# A minibinder for a Cytophagales 2Fe-2S ferredoxin

The binder covers a patch of loops on a 2Fe-2S ferredoxin from Cytophagales, a surface that mixes positively charged arginines with cysteines, threonines and exposed phenylalanines. The structures and outcomes described here are all computed, not measured.

Target: MPQIVIENLFNLRINSTSVHRKVIEIIHENGIDWMHACGKKGRCTTCKIILKSGEENLSPPSKPELDFLKQGRLRAGERLACQAELSSGEIVVRVGKFNKFPHIQYSE

Starting binder, 82 residues: GNYAESEEVLDFLEELDAELQKNGPDKPVKKSDALRVAKRLMRKHGLPPTKRFMRKLDRRLPGPEVPALMVVHMAHRVFEEQ

The predicted pose of the binder on its target:
Amino acid sequence: MPQIVIENLFNLRINSTSVHRKVIEIIHENGIDWMHACGKKGRCTTCKIILKSGEENLSPPSKPELDFLKQGRLRAGERLACQAELSSGEIVVRVGKFNKFPHIQYSE
Amino acid sequence: GNYAESEEVLDFLEELDAELQKNGPDKPVKKSDALRVAKRLMRKHGLPPTKRFMRKLDRRLPGPEVPALMVVHMAHRVFEEQ
């Protein structure tokens, strides 16, 4: 069962019920708020995640993600949650400092 | 709902994201500048920046400086409330 650990949200572990699901969809279906805009279509960078481990379990970077990396709007170790698909296993992610919501208590 | 997914709104949000981060990602922006830029770009894309819309957006942004990503997200959230 694919799993996501959100390290700086008290190591919260969430599950997907299916493979090849977008990371943002897994996060939202587990009732966790995460920034997103532009219809989750990779047209903006609001849904950034900081990937700490498990890159081998994610789909390769999409064309929008590669374009943002080239532009410097996405950095190494970052993915867009609306583009990355989790196929199996586990990933560990962090909410970036500038992606934090004021209404959520993070562990860091 | 469907209005927040229109091409005009999505084009606006894409350009807002790029404009607010033109000096690099992960930098705070002045809320007053962000609101001014958002208003200008809404007009460019045929989206009226009503006083009600701008007030709702302002209320969702804490402090005099905010993350650019938060401005883009909250603008989308205000459209979703329409």
């Amino acid at each position: 069962m694919p799993q996501i650990v959100i390290e700086n949200l008290f190591n919260l572990r969430i599950n997907s019920t299916s493979v090849h699901r977008k990371v943002i969809e897994i996060i939202h279906e587990n009732g966790i708020d995460w920034m997103h805009a532009c219809g989750k279509k990779g047209r903006c960078t609001t849904c950034k995640i900081i990937l700490k481990s498990g890159e081998e379990n994610l789909s390769p970077p999409s064309k929008p993600e590669l374009d943002f990396l080239k532009q410097g709007r996405l950095r190494a170790g970052e993915r867009l949650a609306c583009q990355a698909e989790l196929s199996s296993g586990e990933i560990v992610v962090r909410v970036g400092k500038f992606n934090k919501f004021p209404h959520i208590q993070y562990s860091e | 709902g469907n209005y927040a997914e229109s091409e005009e709104v999505l084009d606006f949000l894409e350009e807002l994201d790029a404009e607010l981060q033109k000096n690099g990602p992960d930098k705070p922006v002045k809320k007053s500048d962000a609101l001014r830029v958002a208003k200008r770009l809404m007009r460019k894309h045929g989206l009226p920046p009503t006083k009600r819309f701008m007030r709702k957006l302002d209320r969702r942004l804490p402090g005099p400086e905010v993350p650019a990503l938060m401005v883009v997200h909250m603008a989308h959230r205000v459209f979703e409330e329409q």

The binder's helix 1 runs past the target's Cys38, Arg43, Cys44, Thr45 and Arg73. Helix 4 lies against the target's Met35, His36, Ala37, Thr46 and Phe101, while binder loops reach its Arg75 and Phe98. Each variant applies swaps to the best design so far and is compared with it.

## Helix 1 and its neighbors

Are E5L, D17P and P28Y together expected to raise or lower affinity? They are expected to lower it sharply, and the variant has no reliable placement on the target. Binder Glu5 and Pro28 only grazed the target, but Asp17 hydrogen-bonded to its Thr45 and formed a salt bridge with its Arg73. Proline can do neither and disrupts helices, making it the likeliest cause, though no swap is isolated.

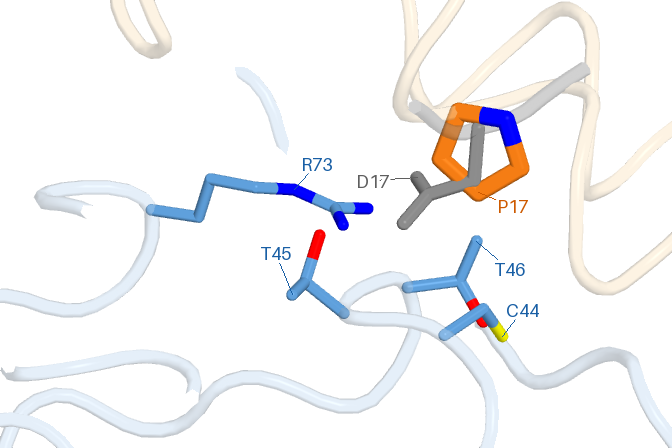
D17P, laid onto the earlier design's pose near target Cys44, Thr45, Thr46 and Arg73, with the old side chain gray, the new one orange and target residues blue. The close-ups each come from a single predicted structure, whose polar contacts are dashed; the text counts only contacts that most of the models share.

Does a variant with E7R, D11E and R77Y bind more tightly? No, predicted binding is far weaker, again without a trustworthy pose. Binder Glu7 and Asp11 both paired with target Arg43, while Arg77 on helix 4 brushed target Asp33. Reversing the charge at position 7 could repel Arg43, but the other swaps may share responsibility.

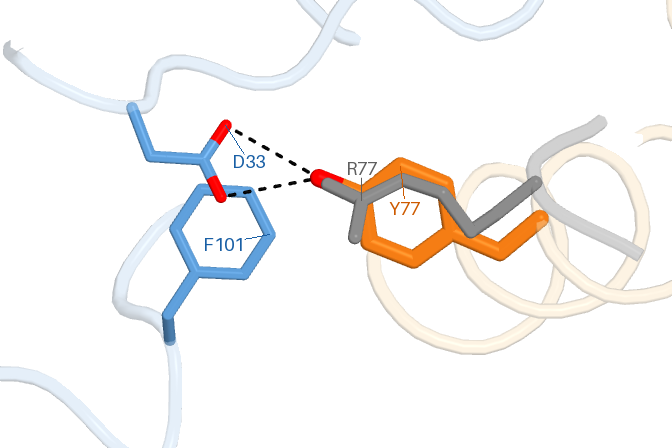
R77Y near target Asp33 and Phe101.

Would you call L13A, E14D and A18I beneficial, detrimental or neutral? The prediction is detrimental. The shorter Asp14 gives up target Arg43 and pairs with target Arg73 instead. Ala13 loses a light touch on target Cys38, Ile18 leans on Arg73, and binder Gln21 loses its hydrogen bond to target Thr45. The added contacts apparently fail to offset the losses.

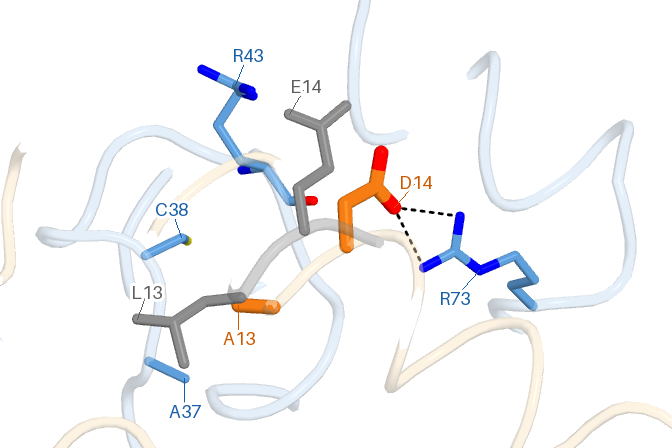
E14D and L13A with target Ala37, Cys38, Arg43 and Arg73.

With E7D and H76V, would the complex be more or less stable? It is modelled as less stable. Asp7 loses the salt bridge to target Arg43, probably because it is shorter than glutamate. On helix 4, Val76 rests against target Ala37 as histidine did, but lacks its polar groups. Either change could matter.

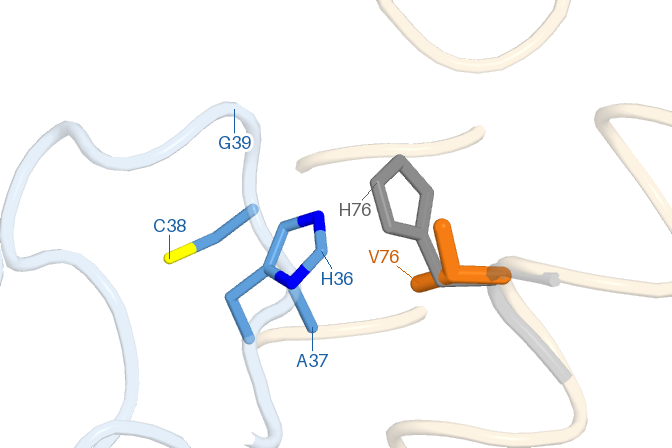
H76V beside target His36, Ala37, Cys38 and Gly39.

How would you describe the impact of E14M on binding? Negative, according to the prediction. Methionine still lies against target Arg43 but cannot form glutamate's salt bridge. A long side chain with no complementary charge seems a poor fit here.

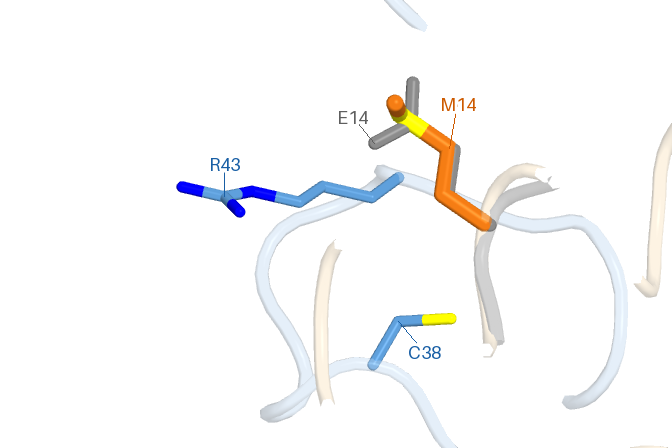
E14M beside target Cys38 and Arg43.

Are L13R and D17E expected to enhance or reduce affinity? They are expected to reduce it. Arg13 gains a hydrogen bond to the backbone of target Ala37, and Glu17 keeps aspartate's links to target Thr45 and Arg73. However, binder Glu14 no longer nestles against target Arg43, and binder Gln21 releases Thr45. With gains elsewhere too, the contacts do not settle the cause.

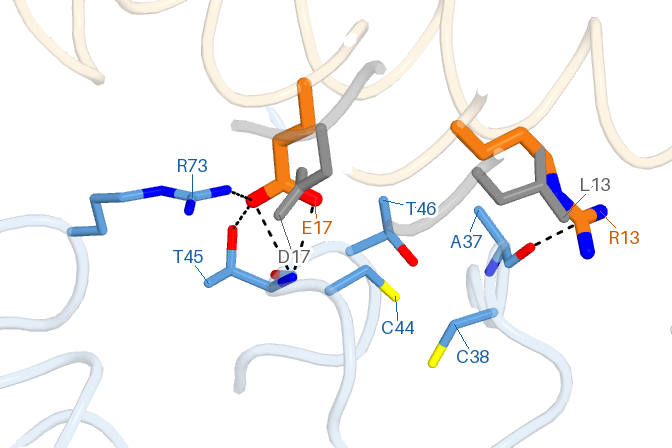
D17E and L13R among target Ala37, Cys38, Cys44, Thr45, Thr46 and Arg73.

## Helix 1 and the loop after it

Do E14A and P25T give tighter binding? Yes, it is predicted to be tighter, and both swaps carry forward. Ala14 touches target Arg43 without a salt bridge, so that bond is not indispensable. In the loop, Thr25 settles against target Arg73, which proline only skimmed, and binder Pro62 meets target Pro102. The pair may let the binder seat better, but neither swap can take the credit alone.

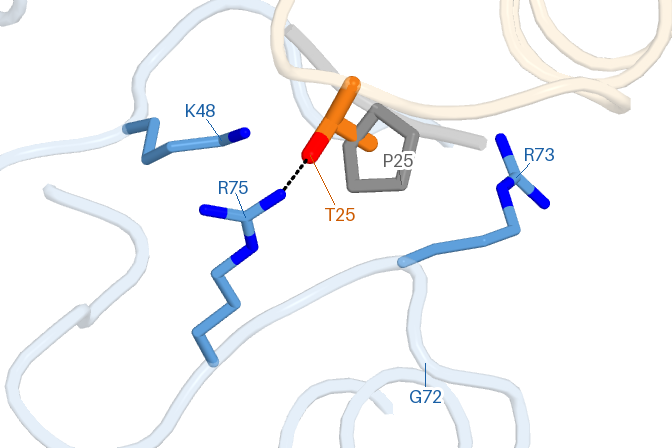
P25T near target Lys48, Gly72, Arg73 and Arg75.

Is A14F beneficial, detrimental or neutral? It is computed to be strongly detrimental. The ring keeps contact with target Arg43 and reaches target Phe68, but binder Asp17 sits less snugly against target Thr45, and binder Pro62 leaves target Pro102. Together with the methionine result, this suggests that nonpolar bulk at position 14 disturbs the fit.

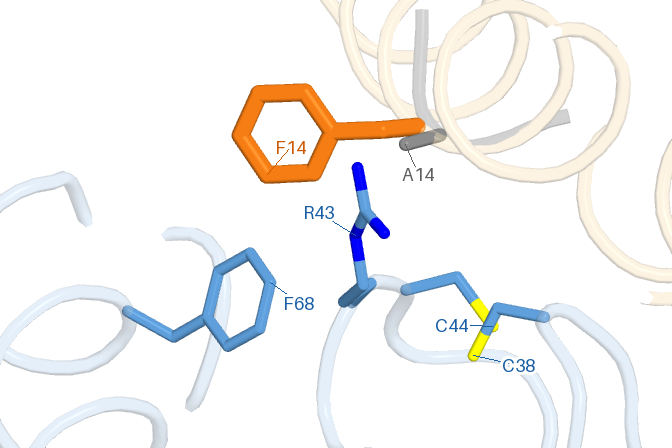
A14F among target Cys38, Arg43, Cys44 and Phe68.

Would D11R make the complex more or less stable? Predicted stability is about the same, so the swap is not kept. A salt bridge to target Arg43 gives way to two positive charges close together. The contacts do not explain this tolerance, though solvent may screen the repulsion.

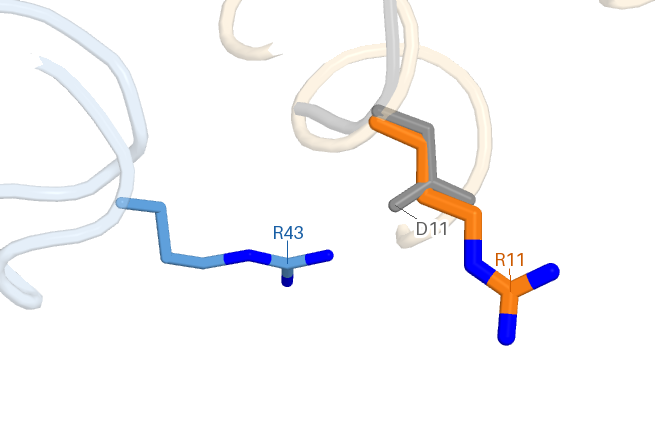
D11R beside target Arg43.

## Helix 4 and helix 1

What impact does L69A have on binding? A positive one is predicted, and the swap joins the best design so far. Alanine near the start of helix 4 still touches target Thr46, as leucine did. Further along, binder Arg77 now rests against target His36 and hydrogen-bonds to its backbone. The smaller side chain may let the helix settle closer.

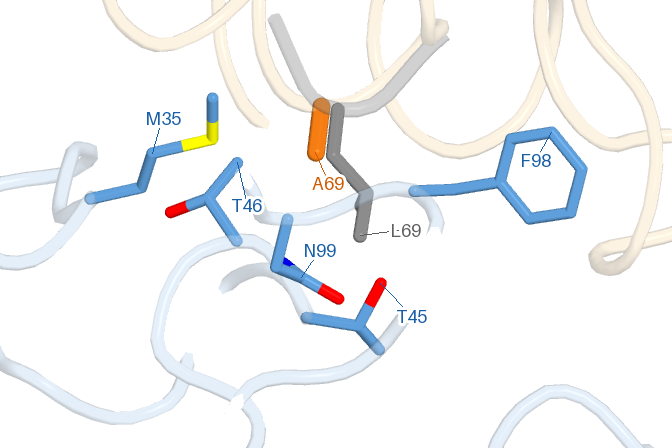
L69A with target Met35, Thr45, Thr46, Phe98 and Asn99.

Are A14E, D17E and H76Q expected to enhance or reduce affinity? They are expected to enhance it, and all three carry forward. Glu14 restores the salt bridge to target Arg43. Glu17 keeps its bonds to target Thr45 and Arg73 and adds one to the backbone of target Thr46, while binder Gln21 switches from Thr45 to Arg73. Gln76 preserves histidine's contact with target Ala37 and the backbone hydrogen bond it had acquired to target Cys38.

Glutamate's extra reach plausibly helps at position 17. Still, D17E fared worse alongside L13R, so the gain belongs to this combination.

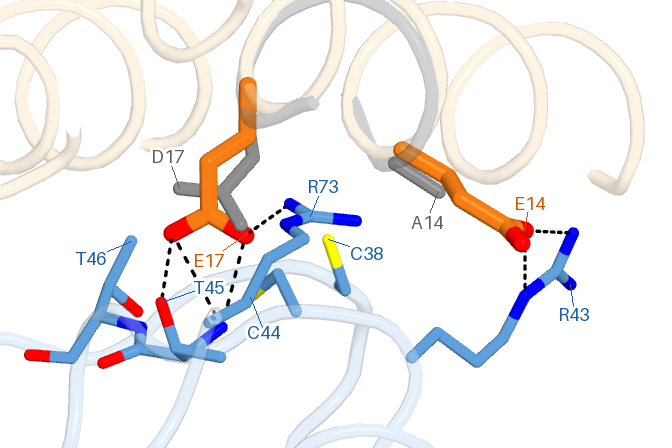
D17E and A14E facing target Cys38, Arg43, Cys44, Thr45, Thr46 and Arg73.

## The loops, helix 2 and helix 1

Does the variant with T25P and K39R bind more tightly? No, predicted binding is essentially unchanged, and neither swap is kept. By now Thr25 only skims target Gly72, Arg73 and Phe98, and proline likewise skims the first two. Position 39, on helix 2, makes no lasting target contact with either side chain. Threonine at position 25 thus seems dispensable here.

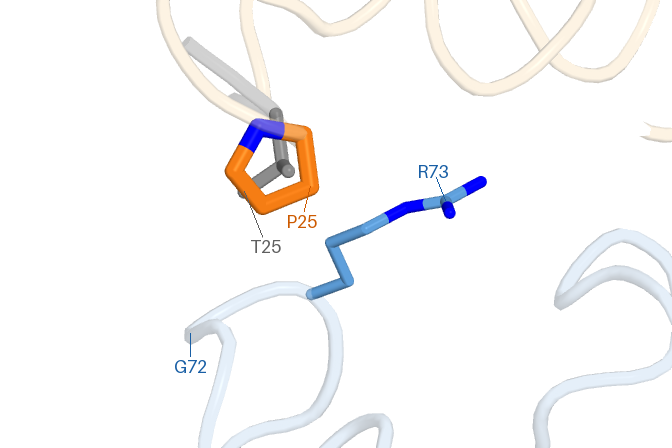
T25P near target Gly72 and Arg73.

Which label fits P28L: beneficial, detrimental or neutral? The prediction is neutral, so proline stays. Both nonpolar side chains lie against target Phe98. Binder Asp26 gains a salt bridge to target Lys48 while binder Gln21 loses its bond to target Arg73, changes that may cancel.

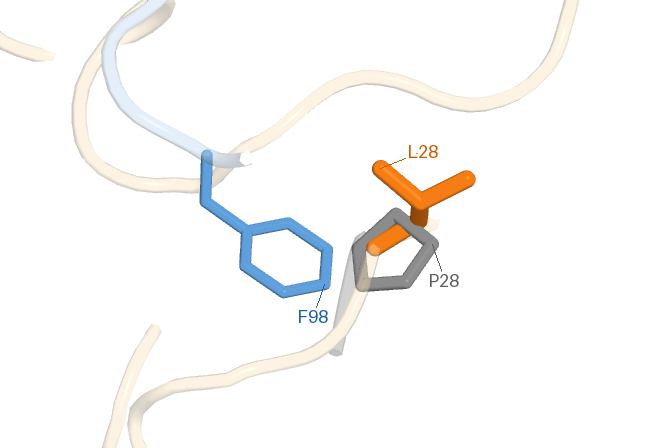
P28L against target Phe98.

With P28L, K39R and A68P, is the complex more or less stable? It is modelled as about equally stable, and the swaps are dropped. Leu28 again takes over proline's contact with target Phe98. Binder positions 39 and 68, the latter opening helix 4, make no steady target contact before or after, which may explain their tolerance.

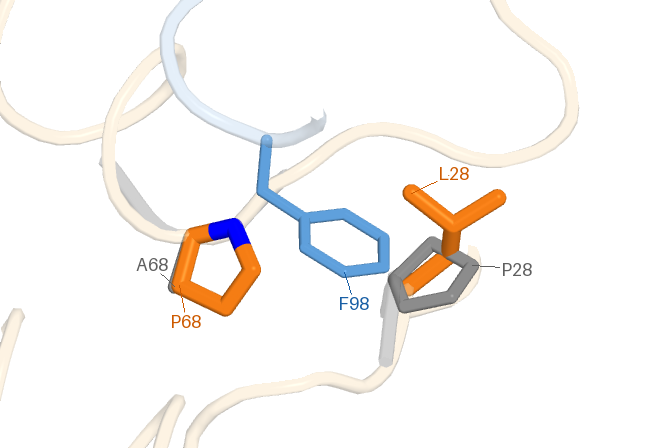
P28L and A68P with target Phe98.

How would you describe the impact of E17Y? It is predicted to be strongly negative. Tyrosine touches target Cys44 and Thr46 but loses glutamate's hydrogen bonds to Thr45 and Thr46 and its salt bridge to Arg73. Binder Gln21 and Gln76 also lose their hydrogen bonds to the target. This single swap suggests that an aromatic ring cannot replace a carboxylate accepting bonds from the target's loop.

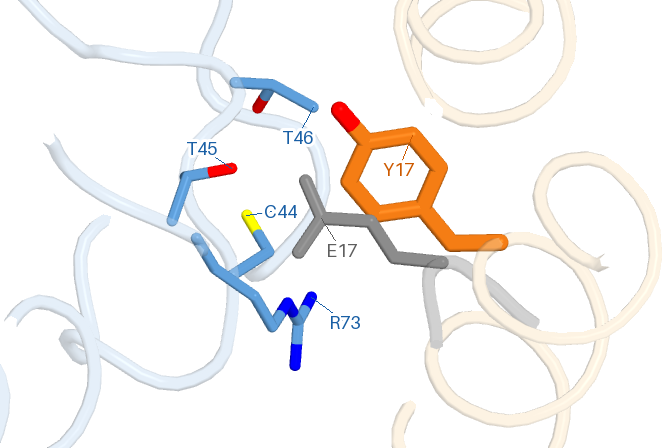
E17Y among target Cys44, Thr45, Thr46 and Arg73.

Are P28L and A38V expected to enhance or reduce affinity? They are expected to do neither, and are not kept. Leu28 maintains contact with target Phe98, while binder position 38 on helix 2 stays off the interface. Binder Thr25 gains a hydrogen bond to target Arg75, and binder Gln21, Gln76 and Arg77 lose hydrogen bonds, without a net effect.

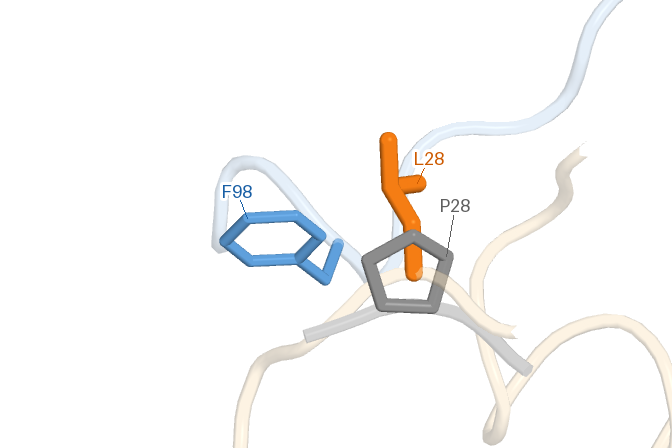
P28L next to target Phe98.

## What this target wants from a binder

The best design overall carries D17E, P25T, L69A and H76Q, with position 14 back at glutamate. It is predicted to bind far better than the starting binder, with a confidently modelled interface.

Final binder: GNYAESEEVLDFLEELEAELQKNGTDKPVKKSDALRVAKRLMRKHGLPPTKRFMRKLDRRLPGPEVPAAMVVHMAQRVFEEQ

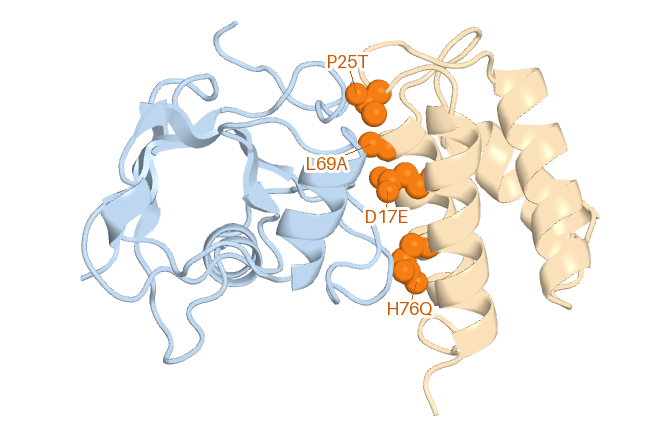
The final complex, with the target pale blue, the binder pale orange and side chains that differ from the start as orange spheres.

The predictions favor an acidic face on helix 1. Binder position 17 wants a carboxylate to engage target Thr45, Arg73 and the nearby backbone. Glu7, Asp11 and Glu14 surround target Arg43, although position 11 tolerates arginine and position 14 accepts alanine alongside P25T.

On helix 4, the predictions favor a small residue at position 69 against target Thr46. The best design also places polar Gln76 and Arg77 along the backbone of target Cys38 and His36. Binder Met70, His73 and Met74 cover target Met35 and Phe101, though they were never varied. In the loop, either proline or leucine at position 28 suits target Phe98.

The predictions argue against tyrosine at position 17 and large nonpolar side chains at position 14. Proline at 17 and shortening or reversing the acid at 7 also look risky, though those swaps appear only in combination with others.